The target is an MGMT family protein from Vibrionaceae: MKWNQLLDLLKSSLPLGSITTYGELSDHLFGHREGGQSVRSMLQAAVDSDFTNSRFTNRVIYTNGKVADVNGQIYQLEAEGIEIKDNRVDLSKVKLVTF

The starting binder is a nanobody, numbered sequentially along its chain: EVQLVESGGGVVQPGGSLRLSCAASGFTSSNDWMYWYRQAAGIERELIASILGDRVIQYVKSVKGRFTISRDNSENTMYLQMNSLRAEDTGLYYCAKAPTLADPGRGSENWDFVYWGQGTLVTVSS

The two are predicted to dock like this:
């Protein structure tokens, strides 16, 4: 499964309280930033296989800071100290991980 | 240090009920992921349910509708209510907890870390 390697990357690279974006992961996996839909689908497949994987996939958001509140994402990110207002993360206040 | 202690296991007949408890100490937050796992002899440990805080709940298909995960409003205790028990539910039941910013050994060095309890035995037999 392709999502297994993606999940391992999240586990090794994203500490508690940090985030990355679908665009960053797309660039890392495919060499371009246009694969965000494919990245999102792979991350959901990981959660569908084992929903404890949501602890790691919840640290991935849209490049513009938007949070799609699935799998308890907003609740988790707020518990990790990330401020969310109107379903957006203030990107100037967070640890944004790139690859 | 974070400690997790399960209790409430025992011997019941098929169709019976048990309520497991997981008493957690060494942290002050109730906004973390907690989990129930089980392990039958000769089989890998199996996730059965998860809870984030007191509200985001997931179950595996084999227990959905029969088991209920919950947390005490006073925090630090997670429960698993098990109804309509079957022989295949027999096993050692563990609770687990993901780290938070307040916990020792938080994610600065090991991002795939969870704390584990010692387990409580559930036997479903006639």
């Amino acid at each position: 499964m392709k999502w297994n390697q993606l999940l391992d990357l999240l586990k090794s690279s994203l500490p508690l309280g940090s985030i990355t974006t679908y665009g960053e992961l797309s660039d890392h996996l495919f060499g371009h930033r246009e694969g965000g839909q494919s990245v999102r689908s792979m991350l959901q497949a990981a959660v569908d296989s084992d929903f404890t994987n949501s602890r790691f996939t919840n640290r991935v958001i849209y490049t513009n800071g938007k949070v799609a509140d699935v799998n308890g994402q907003i609740y988790q990110l707020e518990a990790e100290g990330i401020e969310i207002k109107d379903n957006r993360v203030d990107l100037s206040k967070v640890k944004l991980v790139t690859f | 240090e974070v400690q997790l202690v399960e209790s409430g296991g025992g011997v019941v007949q098929p169709g019976g009920s048990l309520r497991l408890s997981c008493a957690a100490s060494g942290f002050t937050s109730s906004n973390d992921w907690m989990y129930w796992y089980r392990q039958a002899a000769g089989i890998e440990r199996e996730l059965i349910a998860s809870i984030l805080g007191d509200r985001v709940i997931q179950y595996v298909k084999s227990v959905k509708g029969r088991f209920t995960i919950s947390r005490d409003n006073s925090e630090n205790t997670m429960y698993l209510q098990m109804n309509s028990l079957r022989a295949e539910d027999t096993g050692l039941y563990y609770c687990a907890k993901a780290p938070t910013l307040a916990d020792p050994g938080r994610g600065s060095e090991n991002w795939d870390f969870v704390y584990w309890g010692q387990g409580t035995l559930v036997t479903v037999s006639s």

All structures and binding outcomes described here are computed predictions, untested by experiment.

## Mutant 1: positions 53 and 55

Mutating binder Gly53 to Lys and Arg55 to Leu is predicted to weaken binding relative to the starting design, which remains the reference. Both residues lie in CDR2, where the arginine rests against target Tyr75 and the glycine grazes it. The mutant cannot be placed reliably on the target, so its contacts are unknown, and either mutation could be responsible.

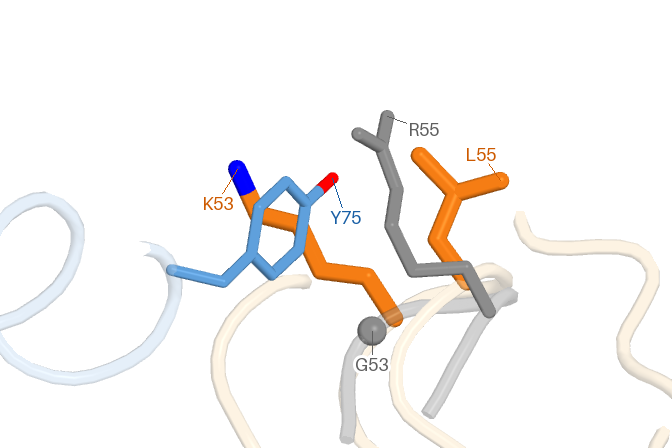
Binder Gly53 to Lys and Arg55 to Leu, with old side chains in gray, new ones in orange and target Tyr75 in blue. These views use one predicted model apiece and draw its polar contacts as dashes; the description keeps to bonds found in a majority of the models.

## Mutant 2: position 104

Pro104 to Leu, in CDR3, is predicted to strengthen binding, and this mutant becomes the reference. The proline has no lasting contact with the target, and the leucine only brushes target Leu16. Elsewhere, binder Leu52 now packs against target Gly72, and binder Trp111 gains a hydrogen bond to the backbone of target Leu14. The benefit may therefore be indirect: proline restricts the backbone, and replacing it could let the loop settle differently.

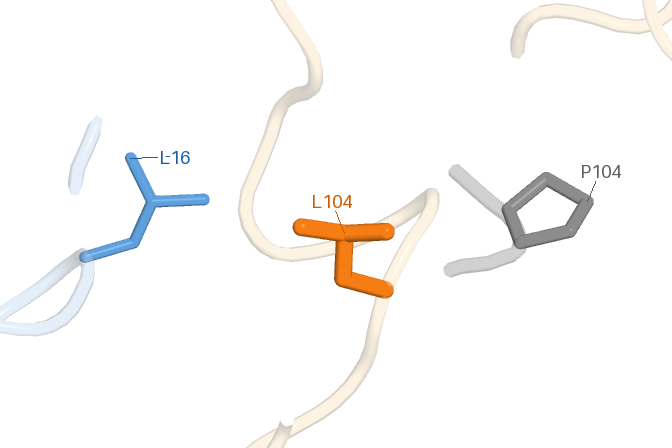
Binder Pro104 to Leu near target Leu16, with the old binder superposed on the new pose.

## Mutant 3: positions 31 and 114

With Asn31 to Thr in CDR1 and Val114 to Asp in CDR3, predicted affinity falls sharply, and neither mutation is kept. In the reference, Asn31 lies against target Tyr75 and hydrogen-bonds to it, while Val114 just reaches target Arg55. No dependable model of the mutant complex emerges, so the loss cannot be traced to either site.

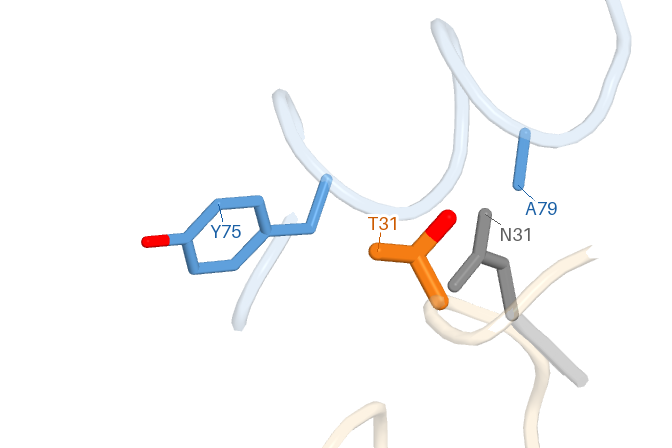
Binder Asn31 to Thr beside target Tyr75 and Ala79.

## Mutant 4: positions 33 and 50

Combining Trp33 to Asn in CDR1 with Ser50 to Met in CDR2 gives a far poorer predicted binder, so the reference stands. Trp33 packs against target Arg55 and hydrogen-bonds to target Gln76, and Ser50 sits against target Phe51. The mutant's position is uncertain, but asparagine probably cannot replace the broad indole surface, and methionine may be too long for the serine's space.

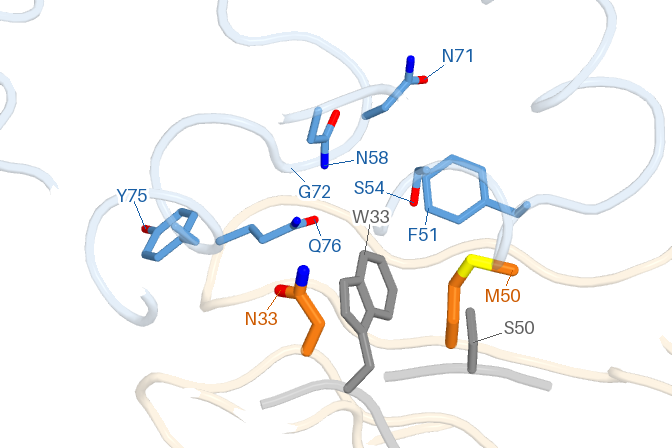
Binder Trp33 to Asn and Ser50 to Met among target residues including Phe51, Tyr75 and Gln76.

## Mutant 5: position 54

Asp54 to Lys, a charge reversal in CDR2, is computed to be unfavorable and is dropped. Either side chain makes only glancing contact with target Tyr75. In another loop, binder Trp111 loses its packing against target Leu16, though the local contacts do not explain why.

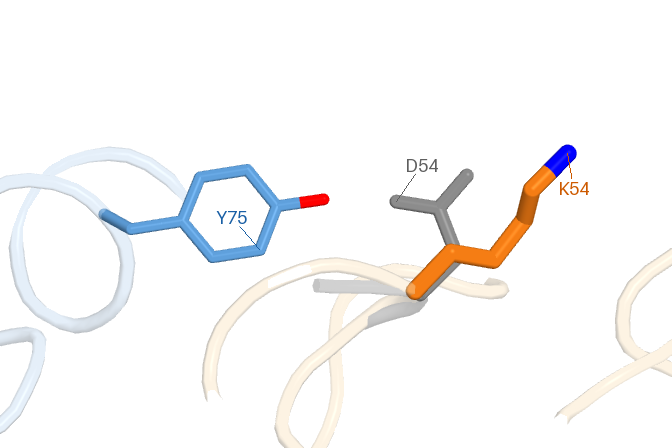
Binder Asp54 to Lys next to target Tyr75.

## Mutant 6: positions 35 and 55

Tyr35 to Glu in CDR1, together with Arg55 to Phe in CDR2, is predicted to diminish binding greatly. The reference, which is retained, sets Tyr35 against target Thr52 and its own Arg55 against target Tyr75. The mutant has no well-defined binding mode. Trading an aromatic ring for a carboxylate at a packed site may be costly, but that effect cannot be separated from the phenylalanine's.

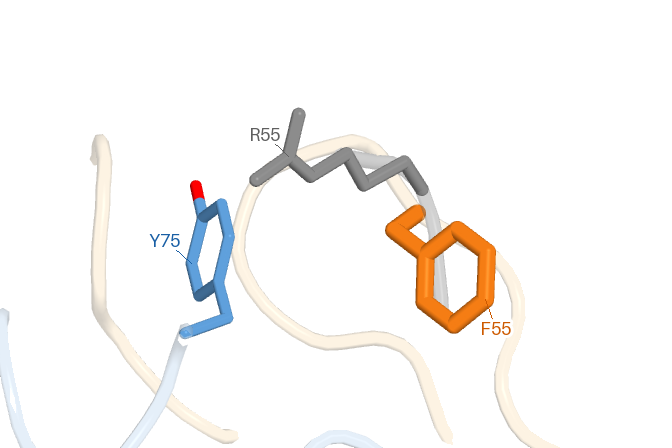
Binder Arg55 to Phe near target Tyr75, with the mutant superposed on the reference pose.

## Mutant 7: positions 56 and 112

When Val56 to Ser in CDR2 accompanies Asp112 to Gln in CDR3, predicted affinity falls steeply, and both are discarded. Val56 contacts target Gly72 in the reference, and Asp112 lies against target Lys11 and Phe56. The new contacts cannot be established. Losing nonpolar surface at one site, or a negative charge near lysine at the other, could contribute.

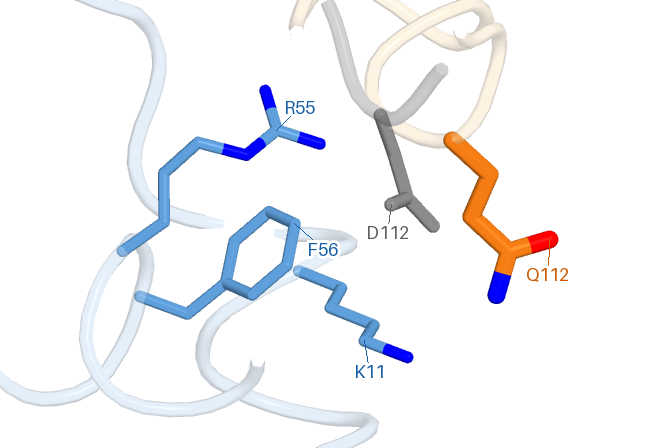
Binder Asp112 to Gln near target Lys11, Arg55 and Phe56, with the mutant overlaid on the reference pose.

## Mutant 8: positions 111 and 114

The CDR3 pair Trp111 to Leu and Val114 to Asp is computed to be strongly unfavorable, leaving the reference unchanged. Trp111 covers target Leu14, Pro15 and Leu16 and hydrogen-bonds to the target backbone at Lys11 and Leu14, whereas Val114 merely skims target Arg55. Leucine is smaller than tryptophan and lacks its side-chain donor, making position 111 a plausible cause. Without a reliable complex or a single mutant, this remains an inference.

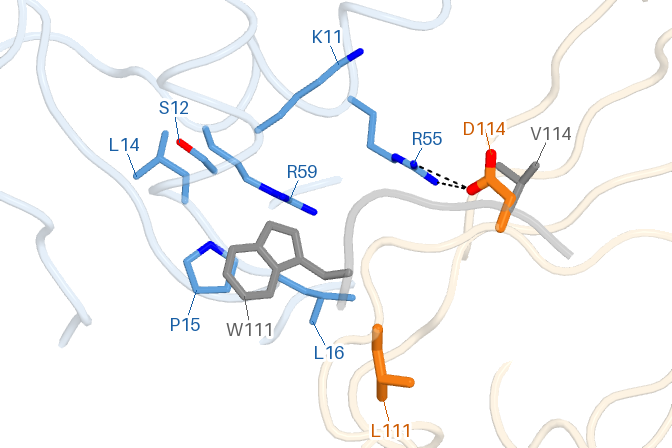
Binder Trp111 to Leu and Val114 to Asp, with target residues including Lys11, Leu14, Pro15, Leu16 and Arg55.

## Mutant 9: positions 33 and 55

Changing binder Trp33 to Thr and Arg55 to Met is predicted to weaken binding severely, and neither change is carried forward. The tryptophan serves target Arg55 and Gln76, and the arginine meets target Tyr75; where their replacements sit is unresolved. As in mutant 4, a small polar residue replaces Trp33, which suggests that the ring matters, although both mutants carry a second mutation.

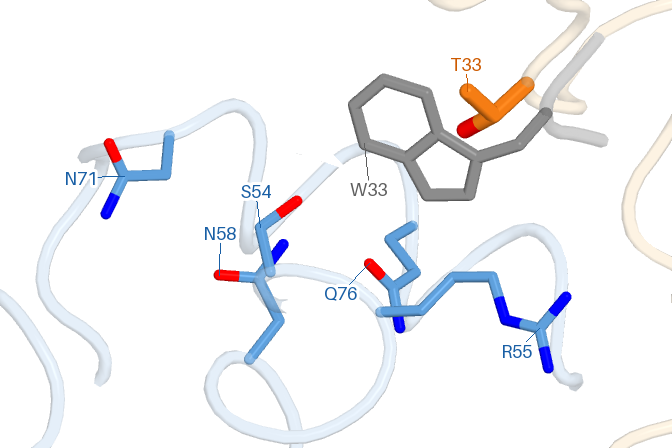
Binder Trp33 to Thr amid target Ser54, Arg55, Asn58, Asn71 and Gln76.

## Mutant 10: position 98

Ala98 to Asn, near the start of CDR3, yields a much poorer predicted binder and is set aside. Both residues pack against target Arg55, but the surrounding hydrogen bonds change. That arginine gains a bond to the backbone of binder Pro99 and loses one to the backbone of binder Phe113, while binder Trp111 loses its bond to the backbone of target Leu14. The larger, polar side chain appears to disturb the seating of the loop.

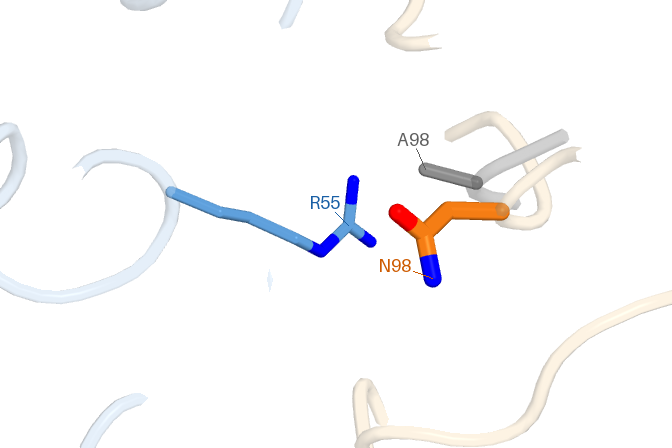
Binder Ala98 to Asn beside target Arg55.

## Mutant 11: positions 52 and 58

In CDR2, Leu52 to Val and Gln58 to Asp are together predicted to diminish binding markedly, so the reference holds. Leu52 spans target Gly72, Tyr75 and Gln76, and Gln58 leans on target Phe51. The mutant finds no convincing placement. Both replacements are shorter and may fail to reach their partners, and aspartate would also bring a charge close to a nonpolar ring.

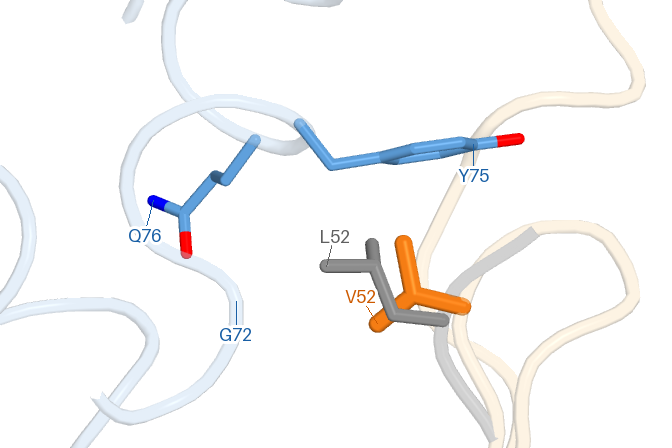
Binder Leu52 to Val near target Gly72, Tyr75 and Gln76, with the mutant superposed on the reference pose.

## Mutant 12: positions 31 and 59

Asn31 to Asp in CDR1 with Tyr59 to Asn in CDR2 is computed to be highly unfavorable, and the pair is not kept. Asn31 packs and hydrogen-bonds with target Tyr75, while Tyr59 has only marginal contact with target Phe51. The mutant complex is too uncertain to interpret. A charge may suit position 31 poorly, or Tyr59 may support the nanobody's own structure.

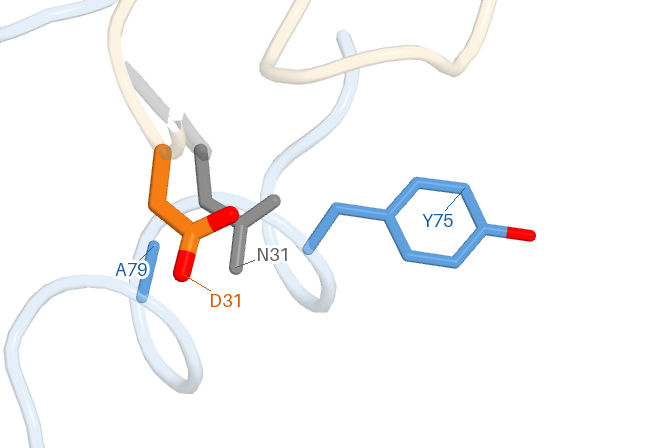
Binder Asn31 to Asp alongside target Tyr75 and Ala79.

## Mutant 13: positions 58 and 100

Gln58 to Tyr in CDR2 with Thr100 to Pro in CDR3 is predicted to boost binding, and both enter the reference. Tyr58 keeps the glutamine's contact with target Phe51, now offering an aromatic partner. Pro100 gives up the threonine's faint contact with target Leu16 but may stiffen the loop.

The binder also shifts on the target. Its Ile57 takes over target Gly72 from binder Leu52 and Val56, and its Leu47 leaves target Thr52. Binder Leu101 gains packing against target Gln76 and uses its backbone to hydrogen-bond to target Arg59. Either mutation could drive this rearrangement.

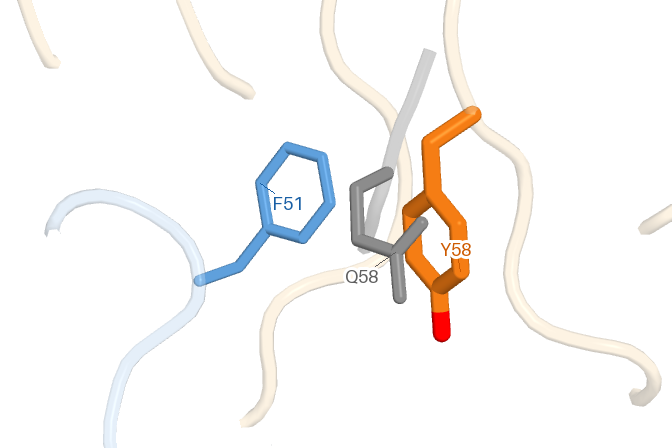
Binder Gln58 to Tyr beside target Phe51.

## Mutant 14: positions 101 and 107

With Leu101 to Ala and Gly107 to Ser, both in CDR3, predicted affinity falls a long way, and the reference is unchanged. Leu101 packs against target Gln76 and Glu80 and bonds through its backbone to target Arg59; alanine only grazes target Leu16. Ser107 loses the glycine's light contact with target Lys11 and Ser12. Binder Trp33 also loses its bond to target Gln76, and binder Leu104 its packing against target Arg55 and Phe56. Leu101 may anchor the loop, though the glycine's flexibility could matter too.

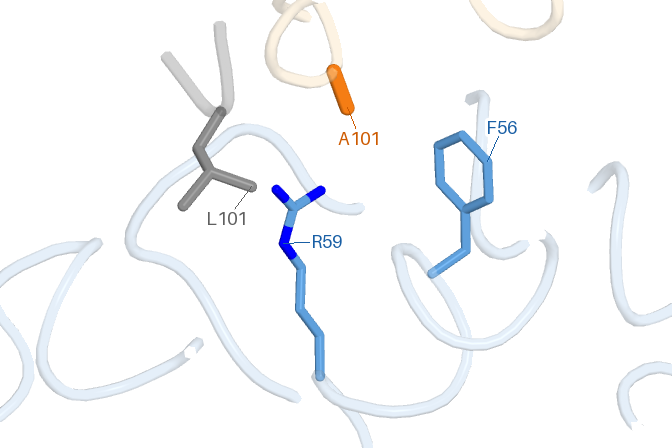
Binder Leu101 to Ala with target Phe56 and Arg59, the old binder superposed on the new pose.

## Mutant 15: positions 31 and 114

Mutating binder Asn31 to Ile and Val114 to Asp produces a better predicted binder, which becomes the reference. Asn31, by now only skimming target Ala79, gives way to a nonpolar side chain that packs against target Tyr75 and Ala79. Position 114 exchanges packing against target Thr52 for a salt bridge with target Arg55. Binder Tyr35 gains a hydrogen bond to that arginine, while binder Asp112 stops packing against target Lys11.

Val114 to Asp also occurs in the unfavorable mutants 3 and 8. Its value may depend on the accompanying mutation or on the shifted pose, so a poor double mutant does not rule out each of its parts.

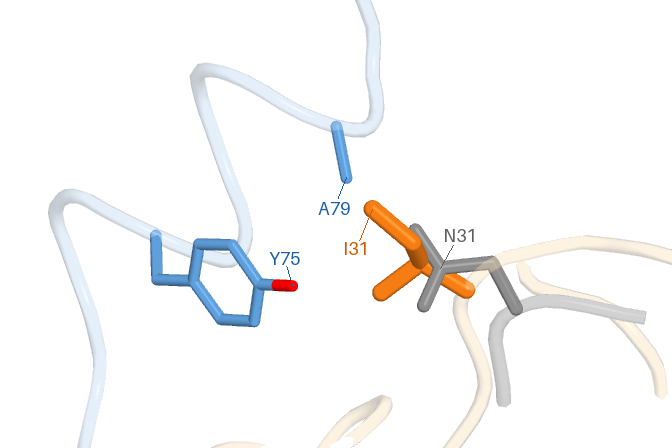
Binder Asn31 to Ile next to target Tyr75 and Ala79.

## Mutant 16: positions 105 and 113

With Gly105 to Trp and Phe113 to Lys in CDR3, predicted affinity rises, and both are kept. The glycine makes only fleeting contacts, whereas tryptophan lies against the nonpolar target residues Leu14 and Pro15. Neither residue at 113 engages the target steadily. Binder Arg106 gains packing and a salt bridge with target Asp8, although it also nears the like charge of target Lys11. Packing is lost between binder Ala98 and target Arg55, and between binder Leu104 and target Phe56. The contacts point toward Trp105, but its contribution is not isolated.

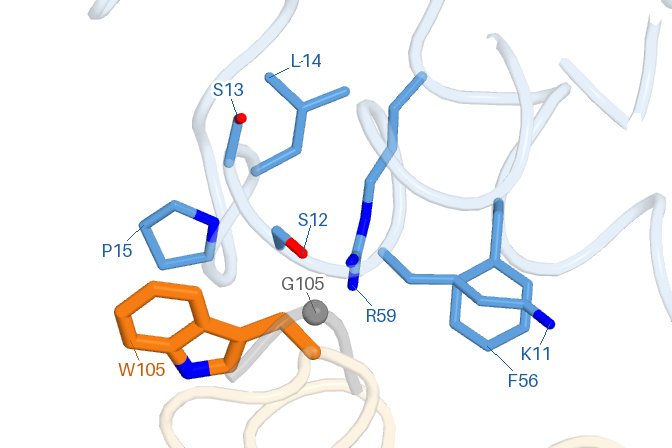
Binder Gly105 to Trp among target residues including Leu14, Pro15, Phe56 and Arg59.

## The final design

Mutant 16 is the best design overall and a far better predicted binder than the start, with a confidently modelled interface. It carries Asn31 to Ile, Gln58 to Tyr, Thr100 to Pro, Pro104 to Leu, Gly105 to Trp, Phe113 to Lys and Val114 to Asp.

Its sequence is: EVQLVESGGGVVQPGGSLRLSCAASGFTSSIDWMYWYRQAAGIERELIASILGDRVIYYVKSVKGRFTISRDNSENTMYLQMNSLRAEDTGLYYCAKAPPLADLWRGSENWDKDYWGQGTLVTVSS

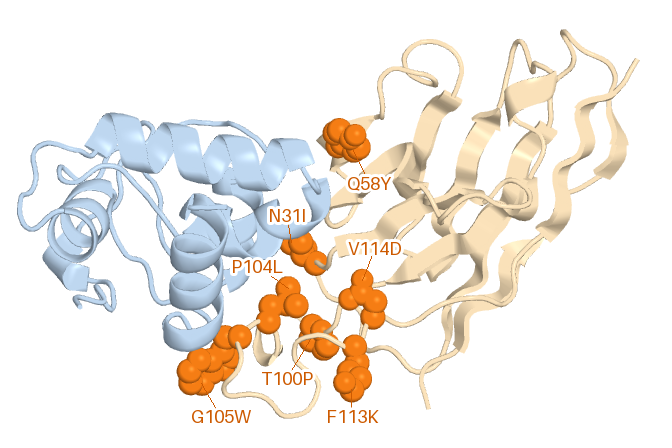
The final complex, with the target pale blue, the binder pale orange and side chains that differ from the start as orange spheres.

The predictions favor nonpolar and aromatic side chains over the target's hydrophobic patches. Binder Ile31 and Leu52 meet target Tyr75, binder Ile57 and Tyr58 meet target Phe51, and binder Trp105 covers target Leu14 and Pro15. Around target Arg55, they favor binder Trp33 and Tyr35, rings that both pack and hydrogen-bond, together with Leu104 and the acidic Asp114. In CDR3, Leu101 supplies bulk against target Gln76, Ala79 and Glu80, Trp111 rests on target Lys11 and Phe56, and the basic Arg106 complements target Asp8.

The clearest things to avoid in the binder are asparagine in place of the small Ala98 and lysine at position 54, each tested alone. On the less direct evidence of paired mutations, the predictions also disfavor shrinking Trp33, Leu52, Leu101 or Trp111, replacing binder Arg55 with a nonpolar residue, and placing acidic side chains at positions 31, 35 or 58.